Fitting a nanobody to a helical surface of ribosomal protein uL22

A surface that mixes aliphatic side chains with charges, amides and exposed backbone poses a double problem: a binder must cover the hydrocarbon while giving partners to the polar groups it shields from water. The bacterial large ribosomal subunit protein uL22 presents such a site on its helices and adjoining loops.

Target sequence: MPTEAKAIARNVKVTPRKVRLVIDLVRGLEVKQALSILGNVNRSASKPVIKVIKSAVANAVNNFGMDEDTLYIDEIYANDGLKMKRYMPRAKGSASGLVKRSSNITVVVKMK

Starting nanobody: EVQLVESGGGLVQAGGSLRLSCVASGIIVEDRQMAWYRQPPGNERDWVATIFGDILGYADSVKGRFTVSRDNAKNTLYLQMNSLEPEDTATYYCWDKDSNIWGQGTLVTVSS

Computed backbone of the complex, before any changes:
């Protein structure tokens, strides 16, 4: 009988450092508590983290029949996603050094 | 080292109000993510409310009736409970996330 469910969001357009600040607030918490906290967090990473948590919950409920009220965040972490280098076309010599960083966010939820 | 001491519980009529206190030592409540939980008689411990800086979160069953706050000078966390219902009868616990320390609890009984 499955006791956990997982979701991954790939290449989220927020840096891993910014994502980690947000996920540290909610690591280990019950899902309902985590979502409530994130709804009151004014940071760019809060929305994608909410989305990934909701995806993991949906997997738990829809695929494994778990009770949403019993779920907690067992693991949550961010790694580097794709990096995009680009030049500003016809820029005045300032094309170098543009790197767009992204994050891959993983959430694992378990029943209590 | 870390100690949390709840007080303010008691017997109250439905529709009444109580304010619970959680006096902390070994931590500074202003810096911590802290929460109130409750355990109704014969049931599991349920999340009630969270405070972390200016971030507040509430379980759906208590939204609009309960308010969590703190007094940094007294290093004390509060739970203001208004419009109490018999279903709010429980032992209420204060919790510090980083230390995973719980208080001993304070009993609230709401009579109809």
């Amino acid at each position: 009988m499955p006791t956990e469910a997982k979701a991954i969001a790939r290449n989220v357009k927020v840096t891993p450092r910014k994502v980690r600040l947000v996920i540290d607030l909610v690591r280990g918490l019950e899902v309902k508590q985590a979502l409530s906290i994130l709804g009151n967090v004014n940071r760019s990473a809060s929305k994608p983290v909410i989305k990934v948590i909701k995806s993991a919950v949906a997997n738990a409920v829809n695929n494994f029949g778990m009770d949403e009220d019993t779920l907690y965040i067992d693991e949550i972490y961010a790694n580097d996603g794709l990096k995009m280098k680009r030049y500003m076309p016809r820029a005045k010599g300032s094309a170098s050094g543009l790197v767009k960083r992204s994050s891959n966010i993983t959430v694992v939820v378990k029943m209590k | 080292e870390v100690q949390l001491v709840e007080s303010g519980g008691g017997l109250v009529q439905a529709g009444g109000s109580l304010r619970l206190s959680c006096v902390a030592s070994g931590i500074i409540v202003e810096d911590r993510q802290m929460a109130w939980y409750r355990q109704p008689p014969g049931n599991e411990r349920d999340w009630v409310a969270t405070i972390f800086g200016d971030i507040l979160g509430y379980a759906d069953s208590v939204k609009g009736r309960f308010t969590v706050s703190r007094d940094n000078a007294k290093n004390t966390l509060y739970l203001q409970m208004n419009s109490l219902e018999p279903e709010d009868t429980a032992t209420y616990y204060c919790w510090d996330k980083d230390s995973n320390i719980w208080g001993q609890g304070t009993l609230v009984t709401v009579s109809s």

All structures and binding outcomes here are computed predictions, with no measurements behind them. Numbering is sequential along each chain and follows no antibody scheme. Each candidate is an edited copy of the incumbent, the best binder so far.

Initially, the binder's Q33 in CDR1 and K97 in CDR3 hydrogen-bond to the target's backbone, and its W95 rests on target L29. CDR2 covers target L25, I37 and V41, while framework residues Y37 and W47 meet the target's own Q33.

The first candidate is T50I/K97F. In CDR2, T50 hydrogen-bonds to target Q33 and touches I37, while binder K97 bonds to the backbone of target R27 and lies against L29. This form is predicted to grip the target far less tightly, and no reliable pose emerges. Lost hydrogen bonds may be responsible, but the two edits cannot be separated.

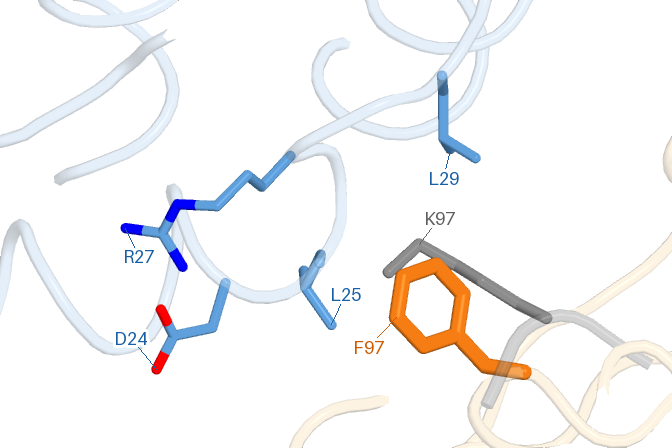
K97F near target D24, L25, R27 and L29, with the old side chain gray, the new one orange and target residues blue. These views use one predicted model apiece and draw its polar contacts as dashes; the text counts only contacts that most of the models share.

G57A adds a methyl group to a CDR2 glycine that only grazes target S36. The change increases predicted affinity and is kept. Binder A57 and W47 both gain contact with target N40, suggesting that the methyl fills a small gap.

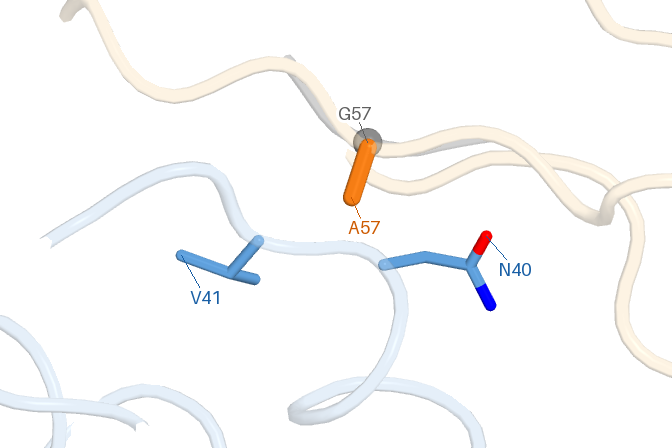
G57A near target N40 and V41, with the old binder overlaid on the new pose.

I55R puts a charge in place of a CDR2 isoleucine resting on target L25. Where this edit is made, predicted affinity falls steeply, and the binder cannot be placed with confidence. Arginine probably suits the aliphatic surface poorly and may be repelled by target R43.

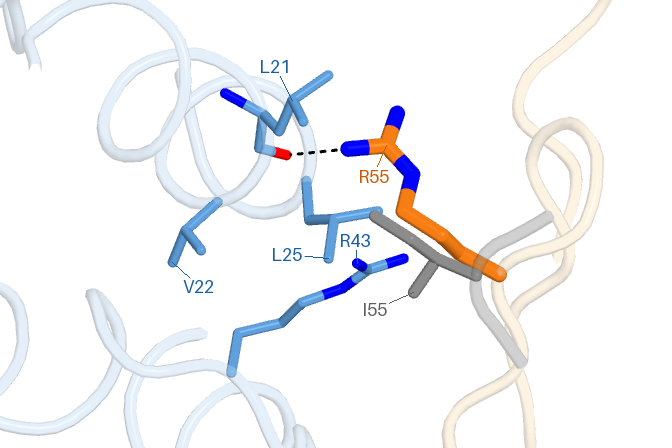
I55R near target L21, V22, L25 and R43.

L56F/D98R alters a CDR2 and a CDR3 residue, neither in steady contact with the target. Against the incumbent, this candidate ranks higher for predicted binding and replaces it. In a shifted pose, the backbone of F56 bonds to target N40, binder T50 and A57 gain contacts, and binder Q33 and W47 lose some. R98 still has no lasting contact. The benefit may be indirect and cannot be assigned to either edit.

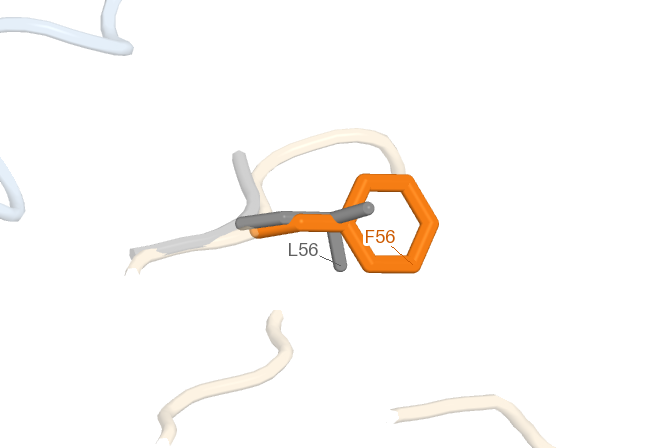
L56F, with the old binder overlaid on the new pose and no target residue close enough to draw.

T50Y/I55N/A57K/K97M replaces residues that together cover target L29, S36, I37 and V41. Under these edits, interaction is predicted to be strongly disfavoured, with no dependable pose. Crowding at binder positions 50 and 57 and lost hydrocarbon at 55 are plausible causes.

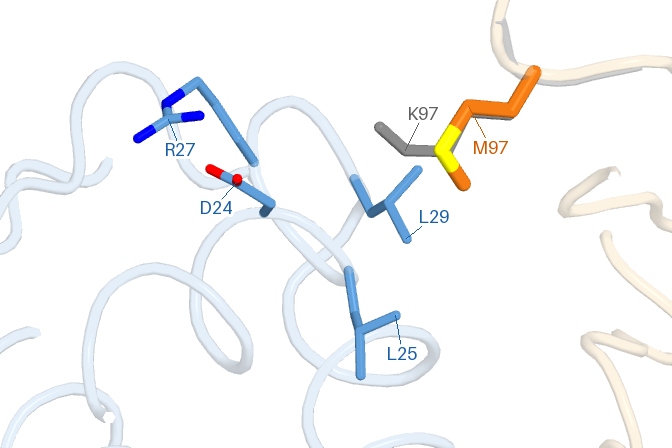
K97M overlaid on the earlier pose, near target D24, L25, R27 and L29.

Q33L removes the binder amide that hydrogen-bonds to the backbone of target L25. For this candidate, predicted binding is lower. Leucine settles against L25, and as the pose shifts, binder D54 gains a salt bridge to target R43 while binder F56 loses its bond to target N40. The gains apparently fail to repay the lost hydrogen bonds.

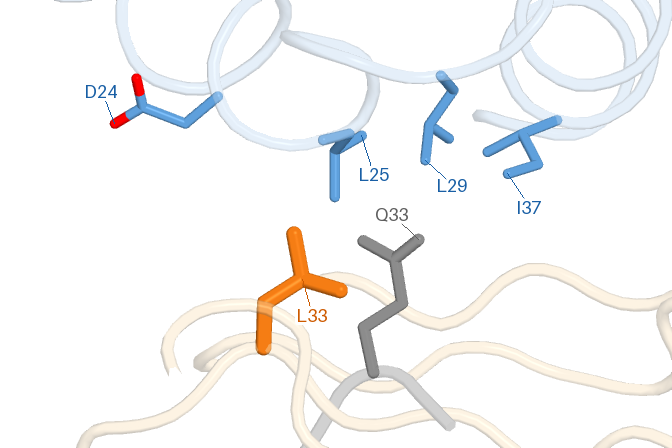
Q33L near target D24, L25, L29 and I37.

K97D reverses the charge of the lysine lying against target L29. The K97D form is expected to grip far less tightly and has no trustworthy pose. Aspartate lacks lysine's reach and hydrogen-bond donor, and it may be repelled by nearby target D24.

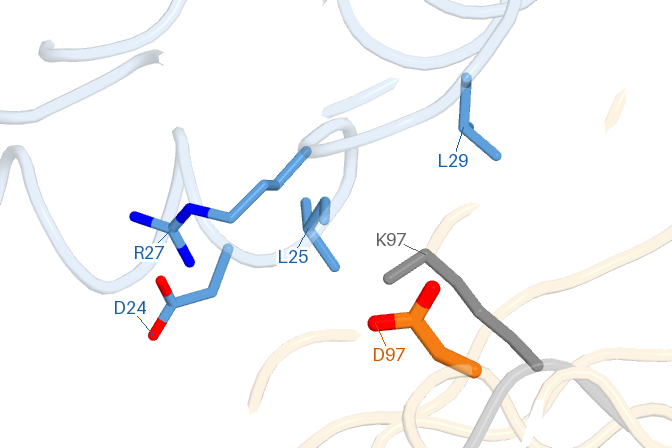
K97D near target D24, L25, R27 and L29.

I55M exchanges the isoleucine, now touching target V41, for a longer, flexible side chain. The change leaves predicted affinity about the same, so the incumbent stays. Methionine reaches target L21, L25 and R43, and binder D54 pairs with R43, but the shifted pose gives up contacts at binder positions 50, 56 and 57. The trade seems even.

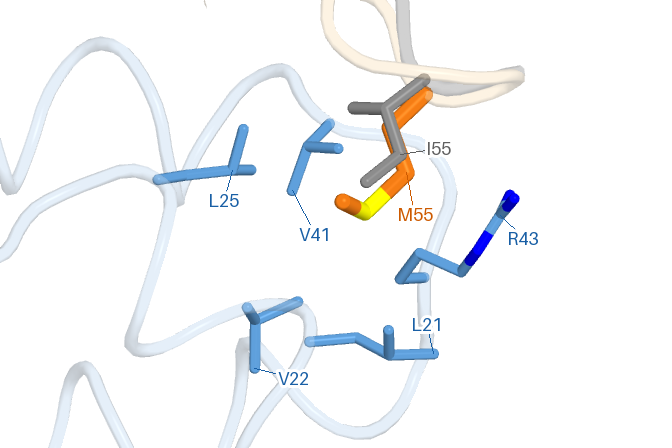
I55M near target L21, L25, V41 and R43, with the old binder overlaid on the new pose.

T50Y/F56S/A57H/Y58T reworks CDR2, where T50 and A57 touch target I37 and the backbones of F56 and Y58 bond to target N40 and S36. Where these edits are made, computed affinity drops sharply and the pose becomes uncertain. The new rings may be too large to fit against the helix.

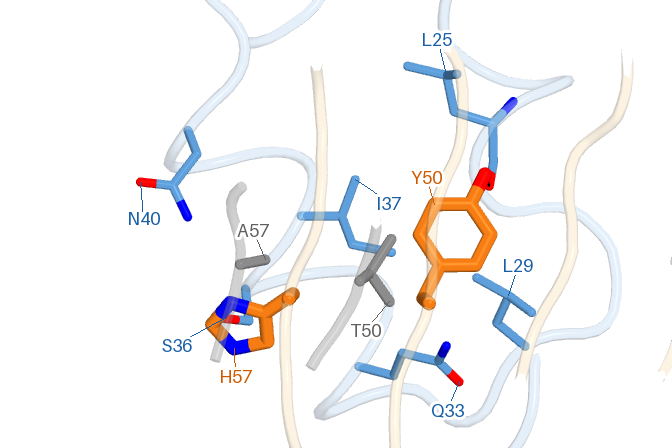
A57H and T50Y near target Q33, S36, I37 and N40.

F52H/A57W changes the CDR2 phenylalanine on target L25 and the alanine on target S36 and I37. Compared with the incumbent, it ranks far lower for predicted binding and yields no reliable complex. Tryptophan may crowd the helix, or histidine may cover the target leucine poorly.

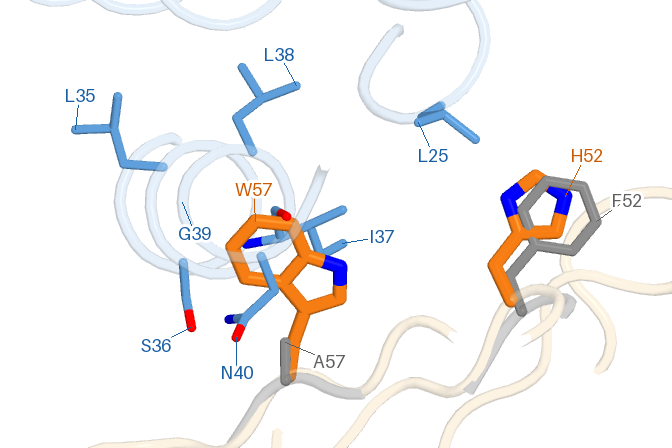
A57W and F52H overlaid on the earlier pose, near target L25, S36, I37 and N40.

T50F/W95I enlarges the residue on target I37 and shrinks the CDR3 residue on target L29. Under this pair, modelled interaction is heavily disfavoured, and no placement is convincing. Excess bulk at binder position 50 is again a suspect, though losing the tryptophan could matter as much.

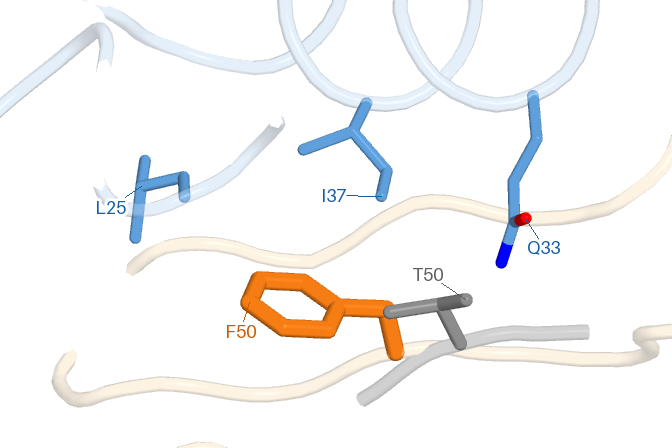
T50F near target L25, Q33 and I37.

Q33L/T50V/F52Y/D54S changes the binder's Q33 and F52, both engaging target L25, its T50 on target I37, and its D54, which has no steady partner. For this candidate, predicted binding is higher, and it becomes the incumbent. The pose shifts, and Y52 spans target L21, D24 and L25 while hydrogen-bonding to D24. S54 bonds to target R43 through both backbone and side chain, L33 rests on target L25, and V50 makes only glancing contact. Since Q33L alone was unfavourable, the new polar bonds may offset its cost, though no edit is isolated as the cause.

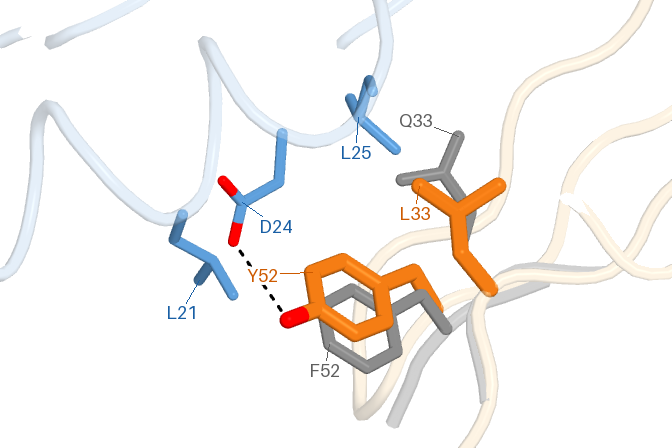
F52Y and Q33L near target L21, D24 and L25, with the old binder overlaid on the new pose.

L33R/Y52A/F56L/K97Y replaces two residues covering target L25, a phenylalanine grazing target N40, and a lysine now bonded to the backbone of target D24 and R27. This form is predicted to hold the target less tightly. R33 and Y97 find backbone bonds to target D24 and L25 respectively, but A52 scarcely reaches L25. Losing the ring at 52 may outweigh those bonds.

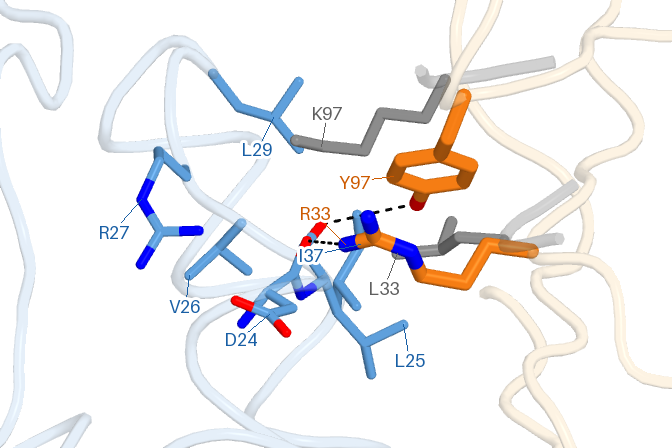
K97Y and L33R near target D24, L25, R27 and L29.

M34L alters a CDR1 residue with no persistent target contact. The change has essentially no effect on predicted affinity and is not kept. Leucine likewise stays out of the interface, which probably explains the indifference.

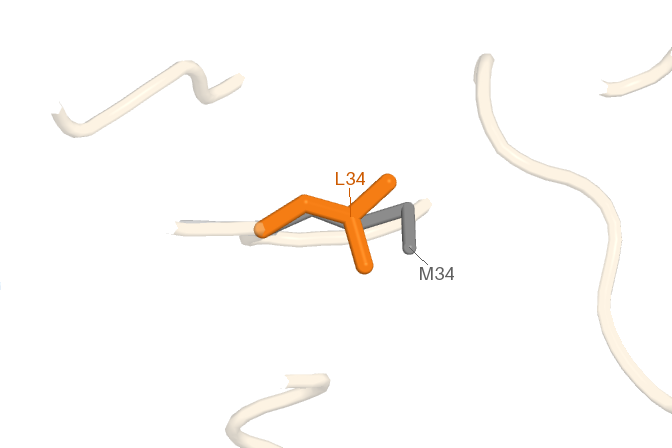
M34L, with no target residue close enough to draw.

F56L/Y58K replaces two aromatic residues that only brush target N40. Where these edits are made, predicted affinity is roughly preserved, and the incumbent stays. The replacements touch N40 just as lightly, suggesting that these side chains contribute little in this pose.

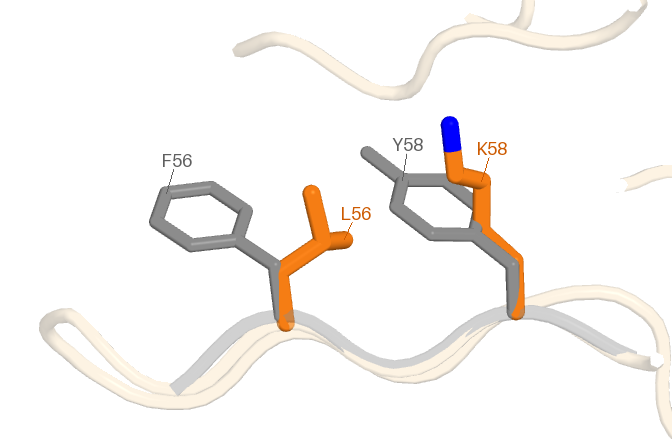
F56L and Y58K, with no target residue close enough to draw.

V50W/Y52R/F56S/Y58W changes three lightly engaged residues and the tyrosine bonded to target D24. Against the incumbent, it ranks far lower for predicted binding, without a credible pose. Arginine might in principle pair with D24, but the lost ring and the bulk at binder position 50 probably cost more.

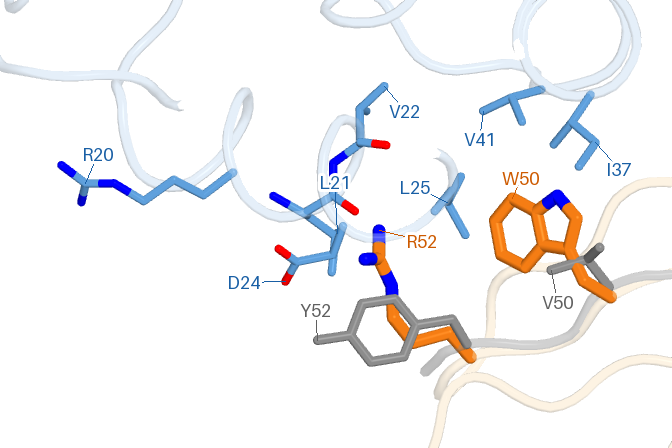
Y52R and V50W overlaid on the earlier pose, near target L21, D24, L25 and I37.

L33H/Y52L replaces the leucine on target L25 and the tyrosine across target L21, D24 and L25. Under these edits, interaction is expected to be disfavoured. H33 still touches target L25, and L52 touches target D24 and L25, but the hydrogen bond to D24 and the tyrosine's contact with L21 are gone, a likely source of the decline.

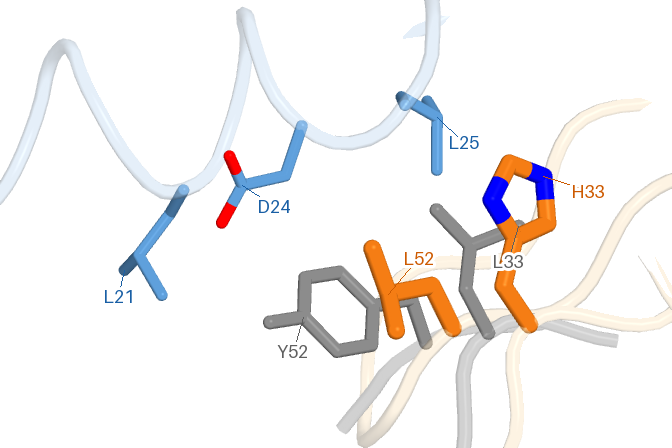
Y52L and L33H near target L21, D24 and L25.

The best design carries Q33L/T50V/F52Y/D54S/L56F/G57A/D98R. Its predicted binding is far better than that of the starting nanobody, with moderate confidence in the modelled interface.

Final nanobody: EVQLVESGGGLVQAGGSLRLSCVASGIIVEDRLMAWYRQPPGNERDWVAVIYGSIFAYADSVKGRFTVSRDNAKNTLYLQMNSLEPEDTATYYCWDKRSNIWGQGTLVTVSS

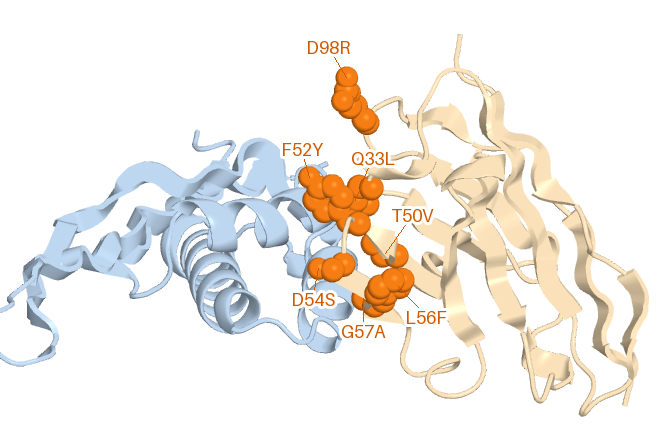
The final complex, with the target pale blue, the binder pale orange and side chains that differ from the start as orange spheres.

The predictions favour a binder that covers target L21, L25 and V41 with nonpolar groups and hydrogen-bonds around them. In the best design, tyrosine at binder position 52 does both, reaching target D24, and serine at 54 engages target R43. Binder position 55 suits isoleucine or methionine, while leucine at 33 is favoured only alongside other edits. Lysine at 97 serves the backbone of target D24 and R27. Alanine at 57 and framework Y37, W47 and K63 hold the target helix from Q33 to N40, whereas binder positions 34, 56 and 58 tolerate some variation.

The clearest things to avoid in the binder are arginine at 55 and aspartate at 97, each predicted to be very costly alone. Combined edits also argue, less directly, for keeping the tyrosine at 52 and for avoiding large side chains at 50 and 57.